The nanobody covered a patch of an L,D-transpeptidase from Clostridia bacterium where strands met loops. The strands offered mostly nonpolar and aromatic side chains with a few charges among them, while the loops presented basic residues and exposed backbone.

Target sequence: MSRVVIQLSKAQLRIEKEDGTSLVFPVGVGRPDSPTRTGTFEIIGKETGVKRSAGTRTIYISMYGKICGIFGTAQARAVGRPTTRGCIAMLNKDIEVIYDMVDVGDMVEIIP

Starting nanobody: EVQLVESGGGLVQAGGSLRLSCVASGITVETKALAWYRQPPGNERDWVATILRSYSSVADSVKGRFTVSRDNAKNTLYLQMNSLEPEDTATYYCWDFLYDIWGQGTLVTVSS

Computed backbone of the complex, before any changes:
Amino acid sequence: MSRVVIQLSKAQLRIEKEDGTSLVFPVGVGRPDSPTRTGTFEIIGKETGVKRSAGTRTIYISMYGKICGIFGTAQARAVGRPTTRGCIAMLNKDIEVIYDMVDVGDMVEIIP
Amino acid sequence: EVQLVESGGGLVQAGGSLRLSCVASGITVETKALAWYRQPPGNERDWVATILRSYSSVADSVKGRFTVSRDNAKNTLYLQMNSLEPEDTATYYCWDFLYDIWGQGTLVTVSS
């Protein structure tokens, strides 16, 4: 079981495995006028073959019932800063790594 | 090409019921993250309901009155609306998260 924490102030996603190893990736987070919600959210689905943003993977999360997610992008300038309308962007190579480390029902913690 | 086509809107008296349909092509409703939104006159689109596989949720304002469901054989998403109130008057849209595709909308008018 992997623990996922997204820290908005750093525009980073950290994932920890049970064996104590951790990986850190830059992410795109919500812009100031459309901020990402903080909280602990459930992964409700995963998908490959995404067309939006030329992404290769999407991990769906429920933010108080509303669909959002962590989605892949080919745009390097989309990560490491507040570039989205509230969902989380990751480089395709990065989301491909975490995609295999998480499952439906896992929780994603989003903190300031 | 992904297309979503809503139908089933119309004029209904308060307290009444309607079932909206969203027929999809180019995607499979069984596996895709789909949502209903509504746009009241002169206002922005508001989230109404989410469905992804066995997960579903509705907005607090319609909880207990609206149910989202699908028929996989007909590739159709439904919104069952009961105990309709004048505040439910809006154009209702279905939306696919992955492709960011909206239907054309179907108008629901709830009269006193």
């Amino acid at each position: 079981m992997s623990r996922v924490v997204i820290q908005l102030s750093k525009a980073q996603l950290r994932i920890e495995k049970e064996d104590g190893t951790s990986l850190v990736f830059p992410v795109g987070v919500g812009r100031p006028d459309s901020p990402t919600r903080t909280g602990t959210f459930e992964i409700i689905g995963k998908e490959t073959g995404v067309k939006r943003s030329a992404g290769t993977r999407t991990i769906y999360i429920s933010m108080y019932g509303k669909i959002c997610g962590i989605f892949g992008t080919a745009q390097a300038r989309a990560v490491g800063r507040p570039t989205t309308r509230g969902c989380i962007a990751m480089l395709n190579k990065d989301i491909e790594v975490i995609y295999d480390m998480v499952d439906v029902g896992d929780m994603v913690e989003i903190i300031p | 090409e992904v297309q979503l086509v809503e139908s089933g809107g119309g004029l209904v008296q308060a307290g009444g019921s309607l079932r909206l349909s969203c027929v999809a092509s180019g995607i499979t409703v069984e596996t895709k993250a789909l949502a209903w939104y509504r746009q009241p006159p002169g206002n922005e689109r508001d989230w109404v309901a989410t469905i992804l596989r066995s997960y579903s949720s509705v907005a607090d304002s319609v909880k207990g009155r609206f149910t989202v469901s699908r028929d996989n054989a007909k590739n159709t998403l439904y919104l069952q609306m009961n105990s309709l109130e004048p505040e439910d008057t809006a154009t209702y849209y279905c939306w696919d998260f992955l492709y960011d595709i909206w239907g054309q909308g179907t108008l629901v008018t709830v009269s006193s």

All structures and outcomes here were computed rather than measured, so any statement about binding is a prediction. Residues are numbered sequentially along each chain, not by an antibody scheme.

At the outset, the binder's CDR1 and CDR3 converged on target Y60 and I67, and CDR3 also ran beside the target loop from V50 to R52. CDR2 lay over target I44, S62 and G65, with framework W47 against target G65 and K66. Each mutant was made from the current lead, initially this design, and compared with it.

Y99L, in CDR3, was predicted to be neutral. The tyrosine had rested against target K51, which the leucine only grazed, and the binder's neighbouring D100 lost its packing and salt bridge with target R52. These contacts apparently counted for little, and the starting design remained the lead.

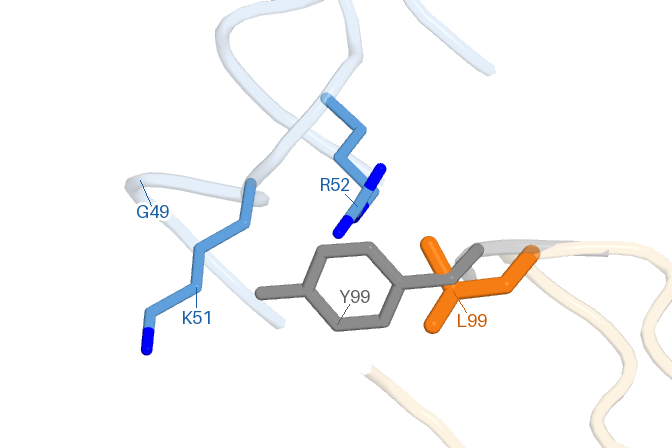
Y99L near target G49, K51 and R52, with the old side chain in gray, the new one in orange and target residues in blue. Each close-up shows one of several predicted models, with close polar atoms joined by dashes; some don't hold up in repeat predictions, and the text doesn't count them.

With A33R, in CDR1, the modelled interface deteriorated severely. Alanine had fitted against target Y60 and I67, whereas the arginine mutant could not be placed reliably on the target. A long, charged side chain probably had no room against this largely nonpolar surface.

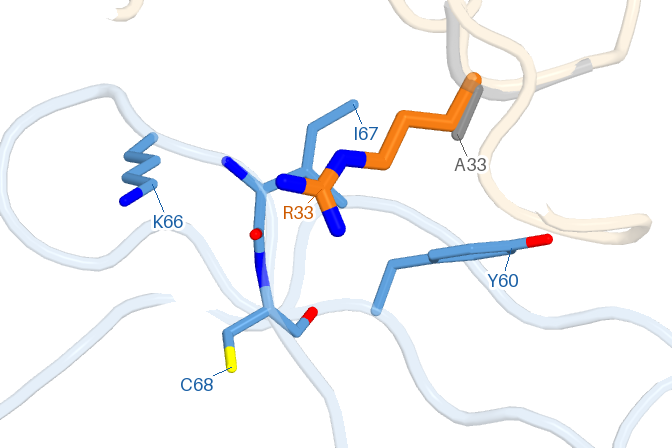
A33R, overlaid on the earlier pose, with target Y60, K66, I67 and C68.

L98A, in CDR3, brought a predicted gain and became the current lead. Leucine had leaned on target V50, while alanine merely brushed that residue and its surroundings. Elsewhere, the binder's framework Y37 came against target K66. Removing bulk may have let the nanobody settle more comfortably, although the contacts did not establish this.

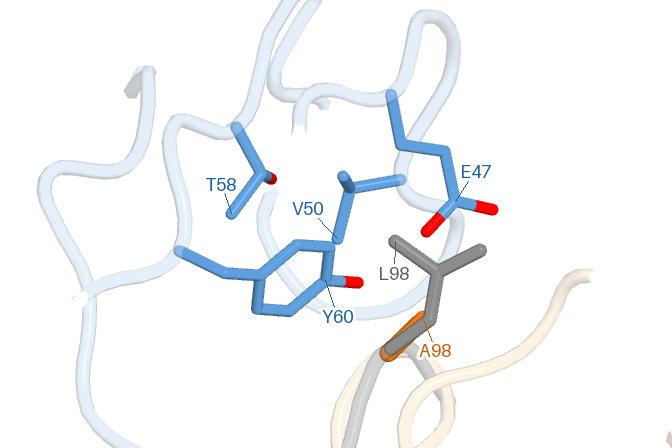
L98A beside target E47, V50, T58 and Y60.

F97I, at the adjacent CDR3 position, ranked worse. In the lead, the phenyl ring spread across target T58, Y60, I67, C68 and C87. Isoleucine retained only I67, and the binder's Y37 left target K66. Hydrophobicity alone seemed insufficient, since the shorter, branched side chain could not cover the same area.

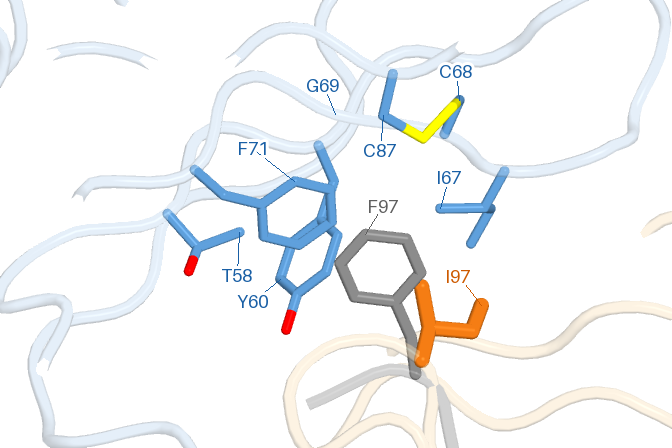
F97I among target T58, Y60, I67, C68, F71 and C87.

The CDR2 substitution L52M was predicted to be tolerated, without advantage, and was not kept. Methionine preserved leucine's contacts with target I44 and Y60 and extended to G45. The binder's W95 also met target I67, but its Y37 and S57 parted from target K66 and G65, respectively. The gains and losses may have cancelled.

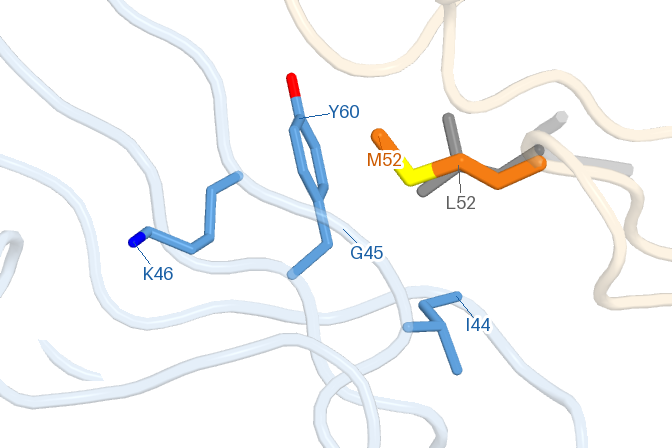
L52M with target I44, G45, K46 and Y60.

A33P improved the modelled interface and was carried forward alongside L98A. Proline touched target Y60 and I67, just as alanine had, and the binder's F97 now reached target F71. Packing lapsed between binder K32 and target E47, Y37 and target K66, and S57 and target G65. The compact ring plausibly filled a small space while stiffening CDR1.

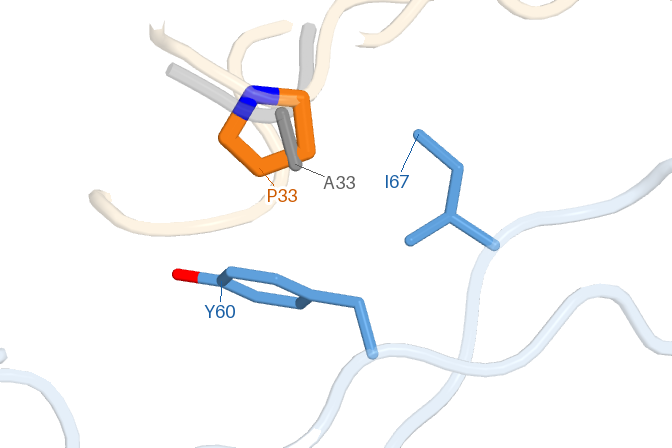
A33P against target Y60 and I67.

Y55F, in CDR2, gave a predicted loss. The ring still lay on target I44 and S62, but without the hydroxyl it could no longer hydrogen-bond to S62. The binder's F97 also slipped away from target F71. The tyrosine thus appeared to serve as both a packing surface and a polar anchor.

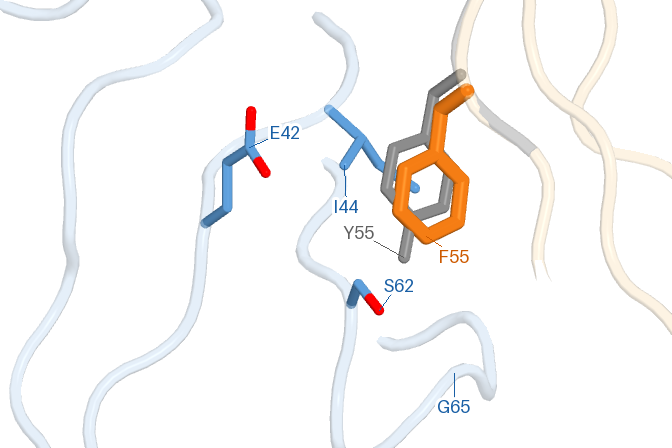
Y55F near target E42, I44, S62 and G65.

Y99E was predicted to be beneficial and joined the lead. By this stage the tyrosine had no persistent partner, whereas glutamate lay against target K51 and hydrogen-bonded to the backbone of K51 and R52. The binder's G26 gained a backbone hydrogen bond to target K51 and its A98 met target V50, although F97 gave up a backbone bond to target R52. Unlike the leucine tested earlier, a carboxylate can accept hydrogen bonds and complement a basic loop, which probably explained the difference.

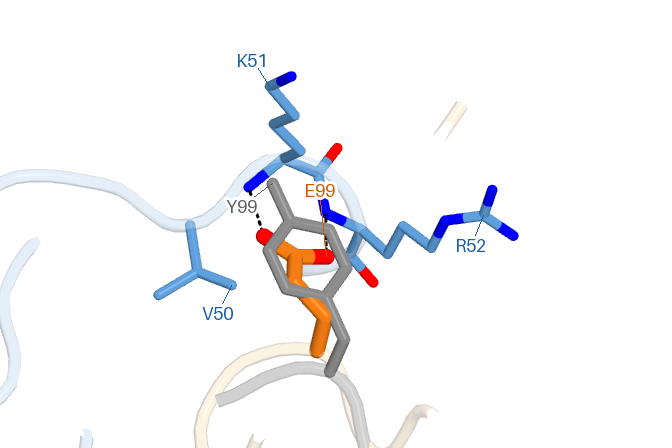
Y99E beside target V50, K51 and R52.

P33I ranked far worse. Proline's fit against target Y60 and I67 gave way to a model with no dependable binding geometry. Because isoleucine is uncharged, the result suggested that size and shape restricted this CDR1 position, and that charge need not have been the trouble with arginine.

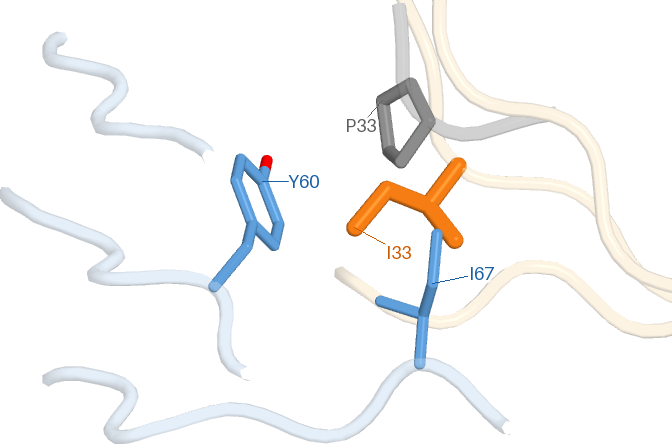
P33I with target Y60 and I67.

T50R, in CDR2, was predicted to be highly damaging. Threonine had hydrogen-bonded to the backbone of target G65 while touching I67, and with arginine no convincing complex emerged. Such a close approach to the target's main chain probably left little space for a long side chain, which would also have brought positive charge near target K66.

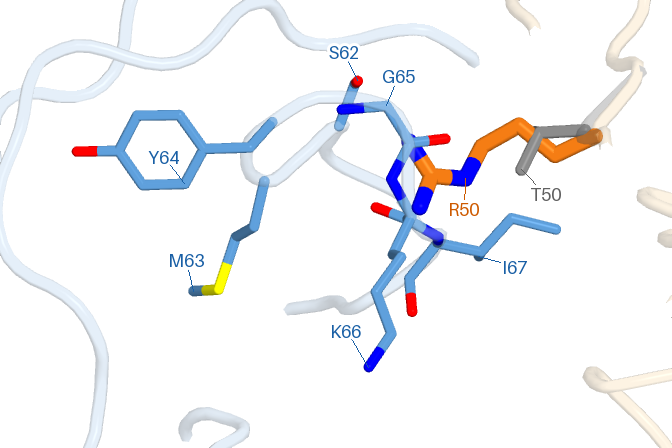
T50R, overlaid on the earlier pose, with the target stretch from S62 to I67.

Y55M produced a large predicted loss. Tyrosine had covered target I44 and hydrogen-bonded to S62, but the methionine mutant's placement was too uncertain to assign contacts. Methionine lacks both the hydroxyl and the flat, rigid ring, so the milder effect of phenylalanine implied that the ring had value of its own.

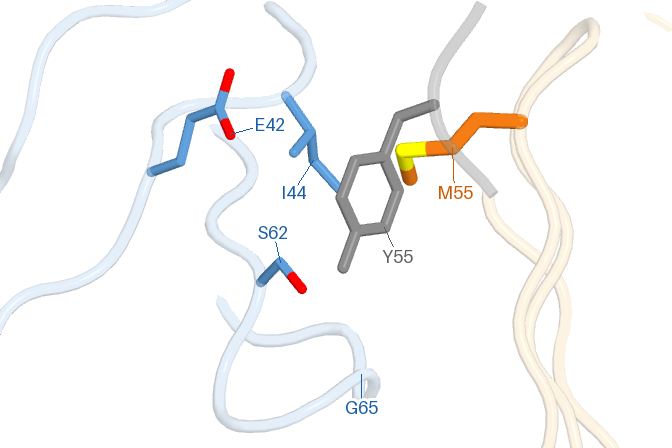
Y55M near target E42, I44, S62 and G65.

Y55F, now tested on the lead containing E99, again ranked worse. As before, packing on target I44 and S62 survived and the hydrogen bond to S62 vanished. This time the accompanying loss was between binder A98 and target V50. With different secondary effects in the two backgrounds, the missing hydroxyl bond was the likeliest common cause.

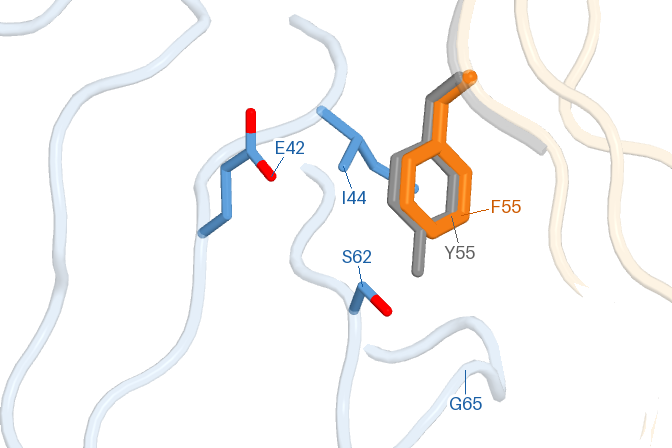
Y55F in the E99 background, with target E42, I44, S62 and G65.

After P33F, the modelled interface deteriorated sharply. Where proline had nestled against target Y60 and I67, phenylalanine yielded no trustworthy arrangement of the two proteins. An aromatic partner might seem suited to Y60, but this mutant, like those with arginine and isoleucine, pointed to a cramped site.

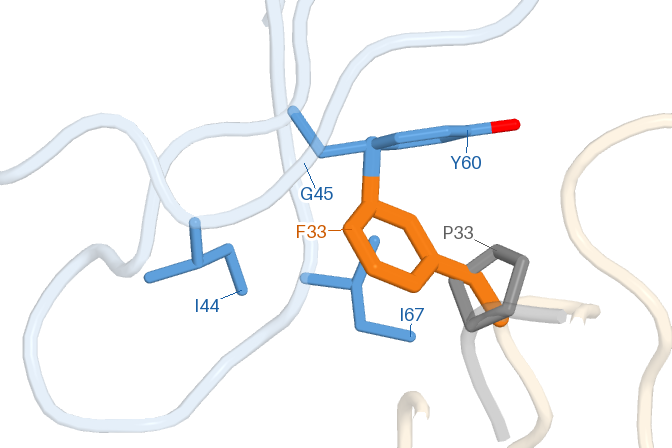
P33F with target I44, G45, Y60 and I67.

T50N was predicted to be deleterious. Asparagine kept threonine's hydrogen bond to the backbone of target G65 and its packing on I67, and added a bond to the I67 backbone. The binder's Y55 and S57 also bonded to the backbone of target G65, with S57 packing there too. Farther away, however, binder G26 lost its bond to target K51, and A98 lost touch with target V50. The new bonds may not have repaid those losses or the cost of stripping water from an amide.

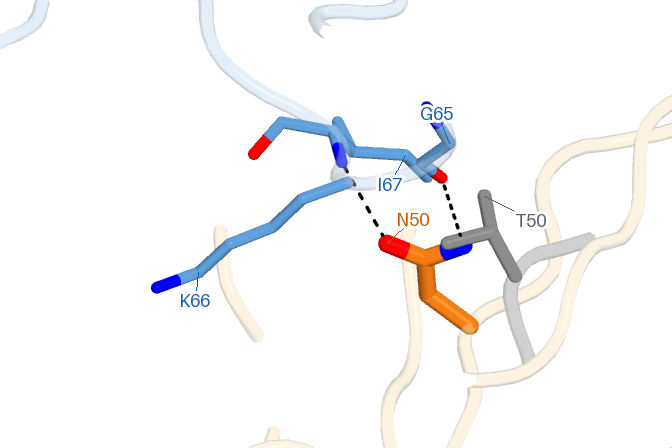
T50N beside target G65, K66 and I67.

L52M, revisited on the lead that now held P33 and E99, was predicted to be advantageous and was retained. Methionine again added target G45 to the I44 and Y60 contacts made by leucine, while binder A98 separated from target V50. The Y37 and S57 contacts sacrificed in the earlier attempt had already gone from the lead, so the longer reach may now have come at less cost.

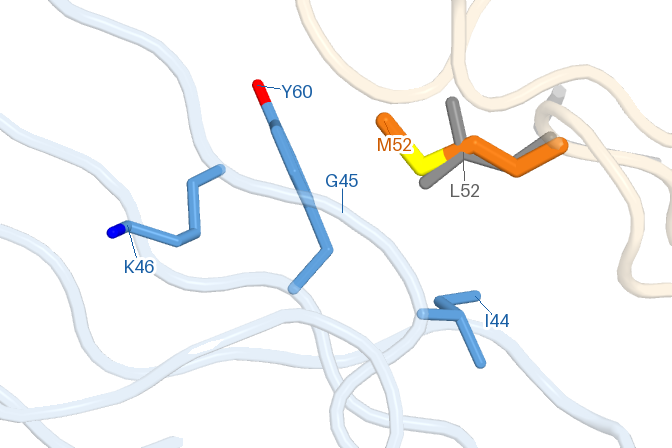
L52M in the P33 and E99 background, with target I44, G45, K46 and Y60.

T28D, in CDR1, left the ranking essentially unchanged and was not adopted. Neither threonine nor aspartate made lasting contact with the target, so the added charge presumably had nothing to act upon.

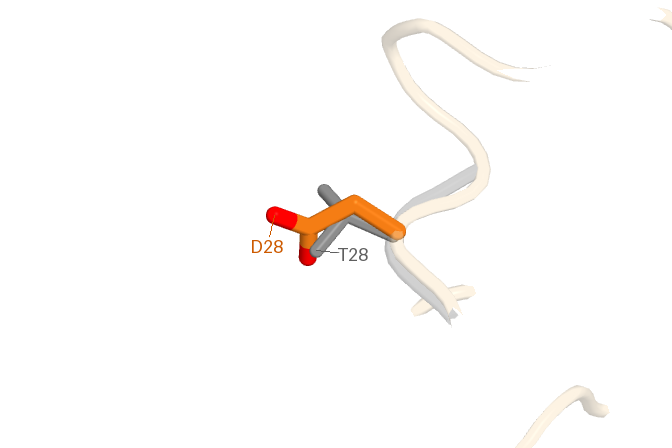
T28D, with no target residue close enough to be drawn.

K32M, also in CDR1, ranked much worse. Lysine had formed a salt bridge with target E47, whereas methionine, similar in length but uncharged, found no stable partner. The nanobody shifted, and both G26 and E99 of the binder lost their hydrogen bonds to target K51, with E99 losing its packing there as well. The ion pair appeared to help hold the neighbouring contacts in register.

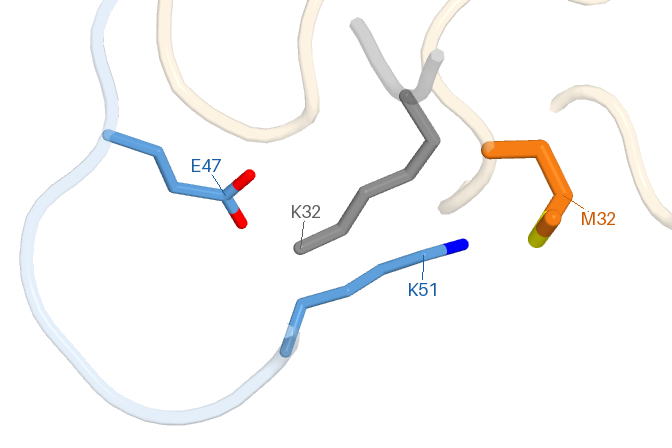
K32M near target E47 and K51.

The best design overall therefore carried A33P+L52M+L98A+Y99E. It ranked far better than the starting nanobody, and its interface was modelled with confidence.

Final nanobody: EVQLVESGGGLVQAGGSLRLSCVASGITVETKPLAWYRQPPGNERDWVATIMRSYSSVADSVKGRFTVSRDNAKNTLYLQMNSLEPEDTATYYCWDFAEDIWGQGTLVTVSS

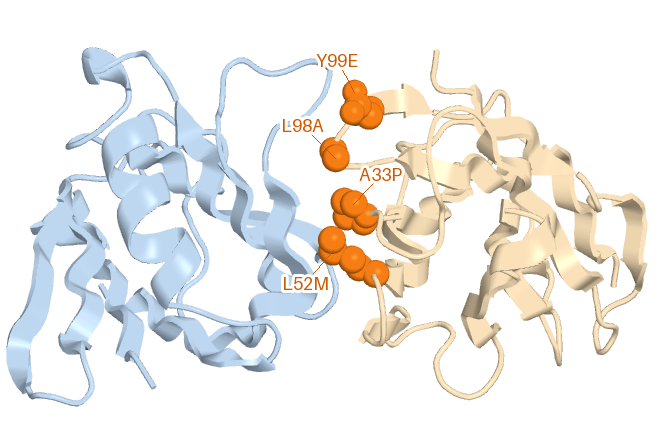
The final complex, with the target in pale blue, the binder in pale orange and the side chains that differ from the start as orange spheres.

Taken together, the predictions favored a closely fitted nonpolar centre on target Y60 and I67. This called for a compact residue at binder position 33, preferably proline, and the broad ring of F97, which extended to target C68 and F71. Methionine at binder position 52 suited target I44, G45 and Y60, though its advantage depended on the background. Alanine was preferred to leucine at binder position 98, and framework W47 remained against target G65 and K66 without being varied.

Around that centre, the models favored specific polar partners on the binder: K32 for target E47, the small hydroxyl side chain of T50 for the backbone of target G65, the ring and hydroxyl of Y55 for target I44 and S62, and E99 for the backbone of target K51 and R52. They argued against bulk at binder position 33, arginine or asparagine at 50, and giving up the charge at 32, the tyrosine at 55 or the ring at 97.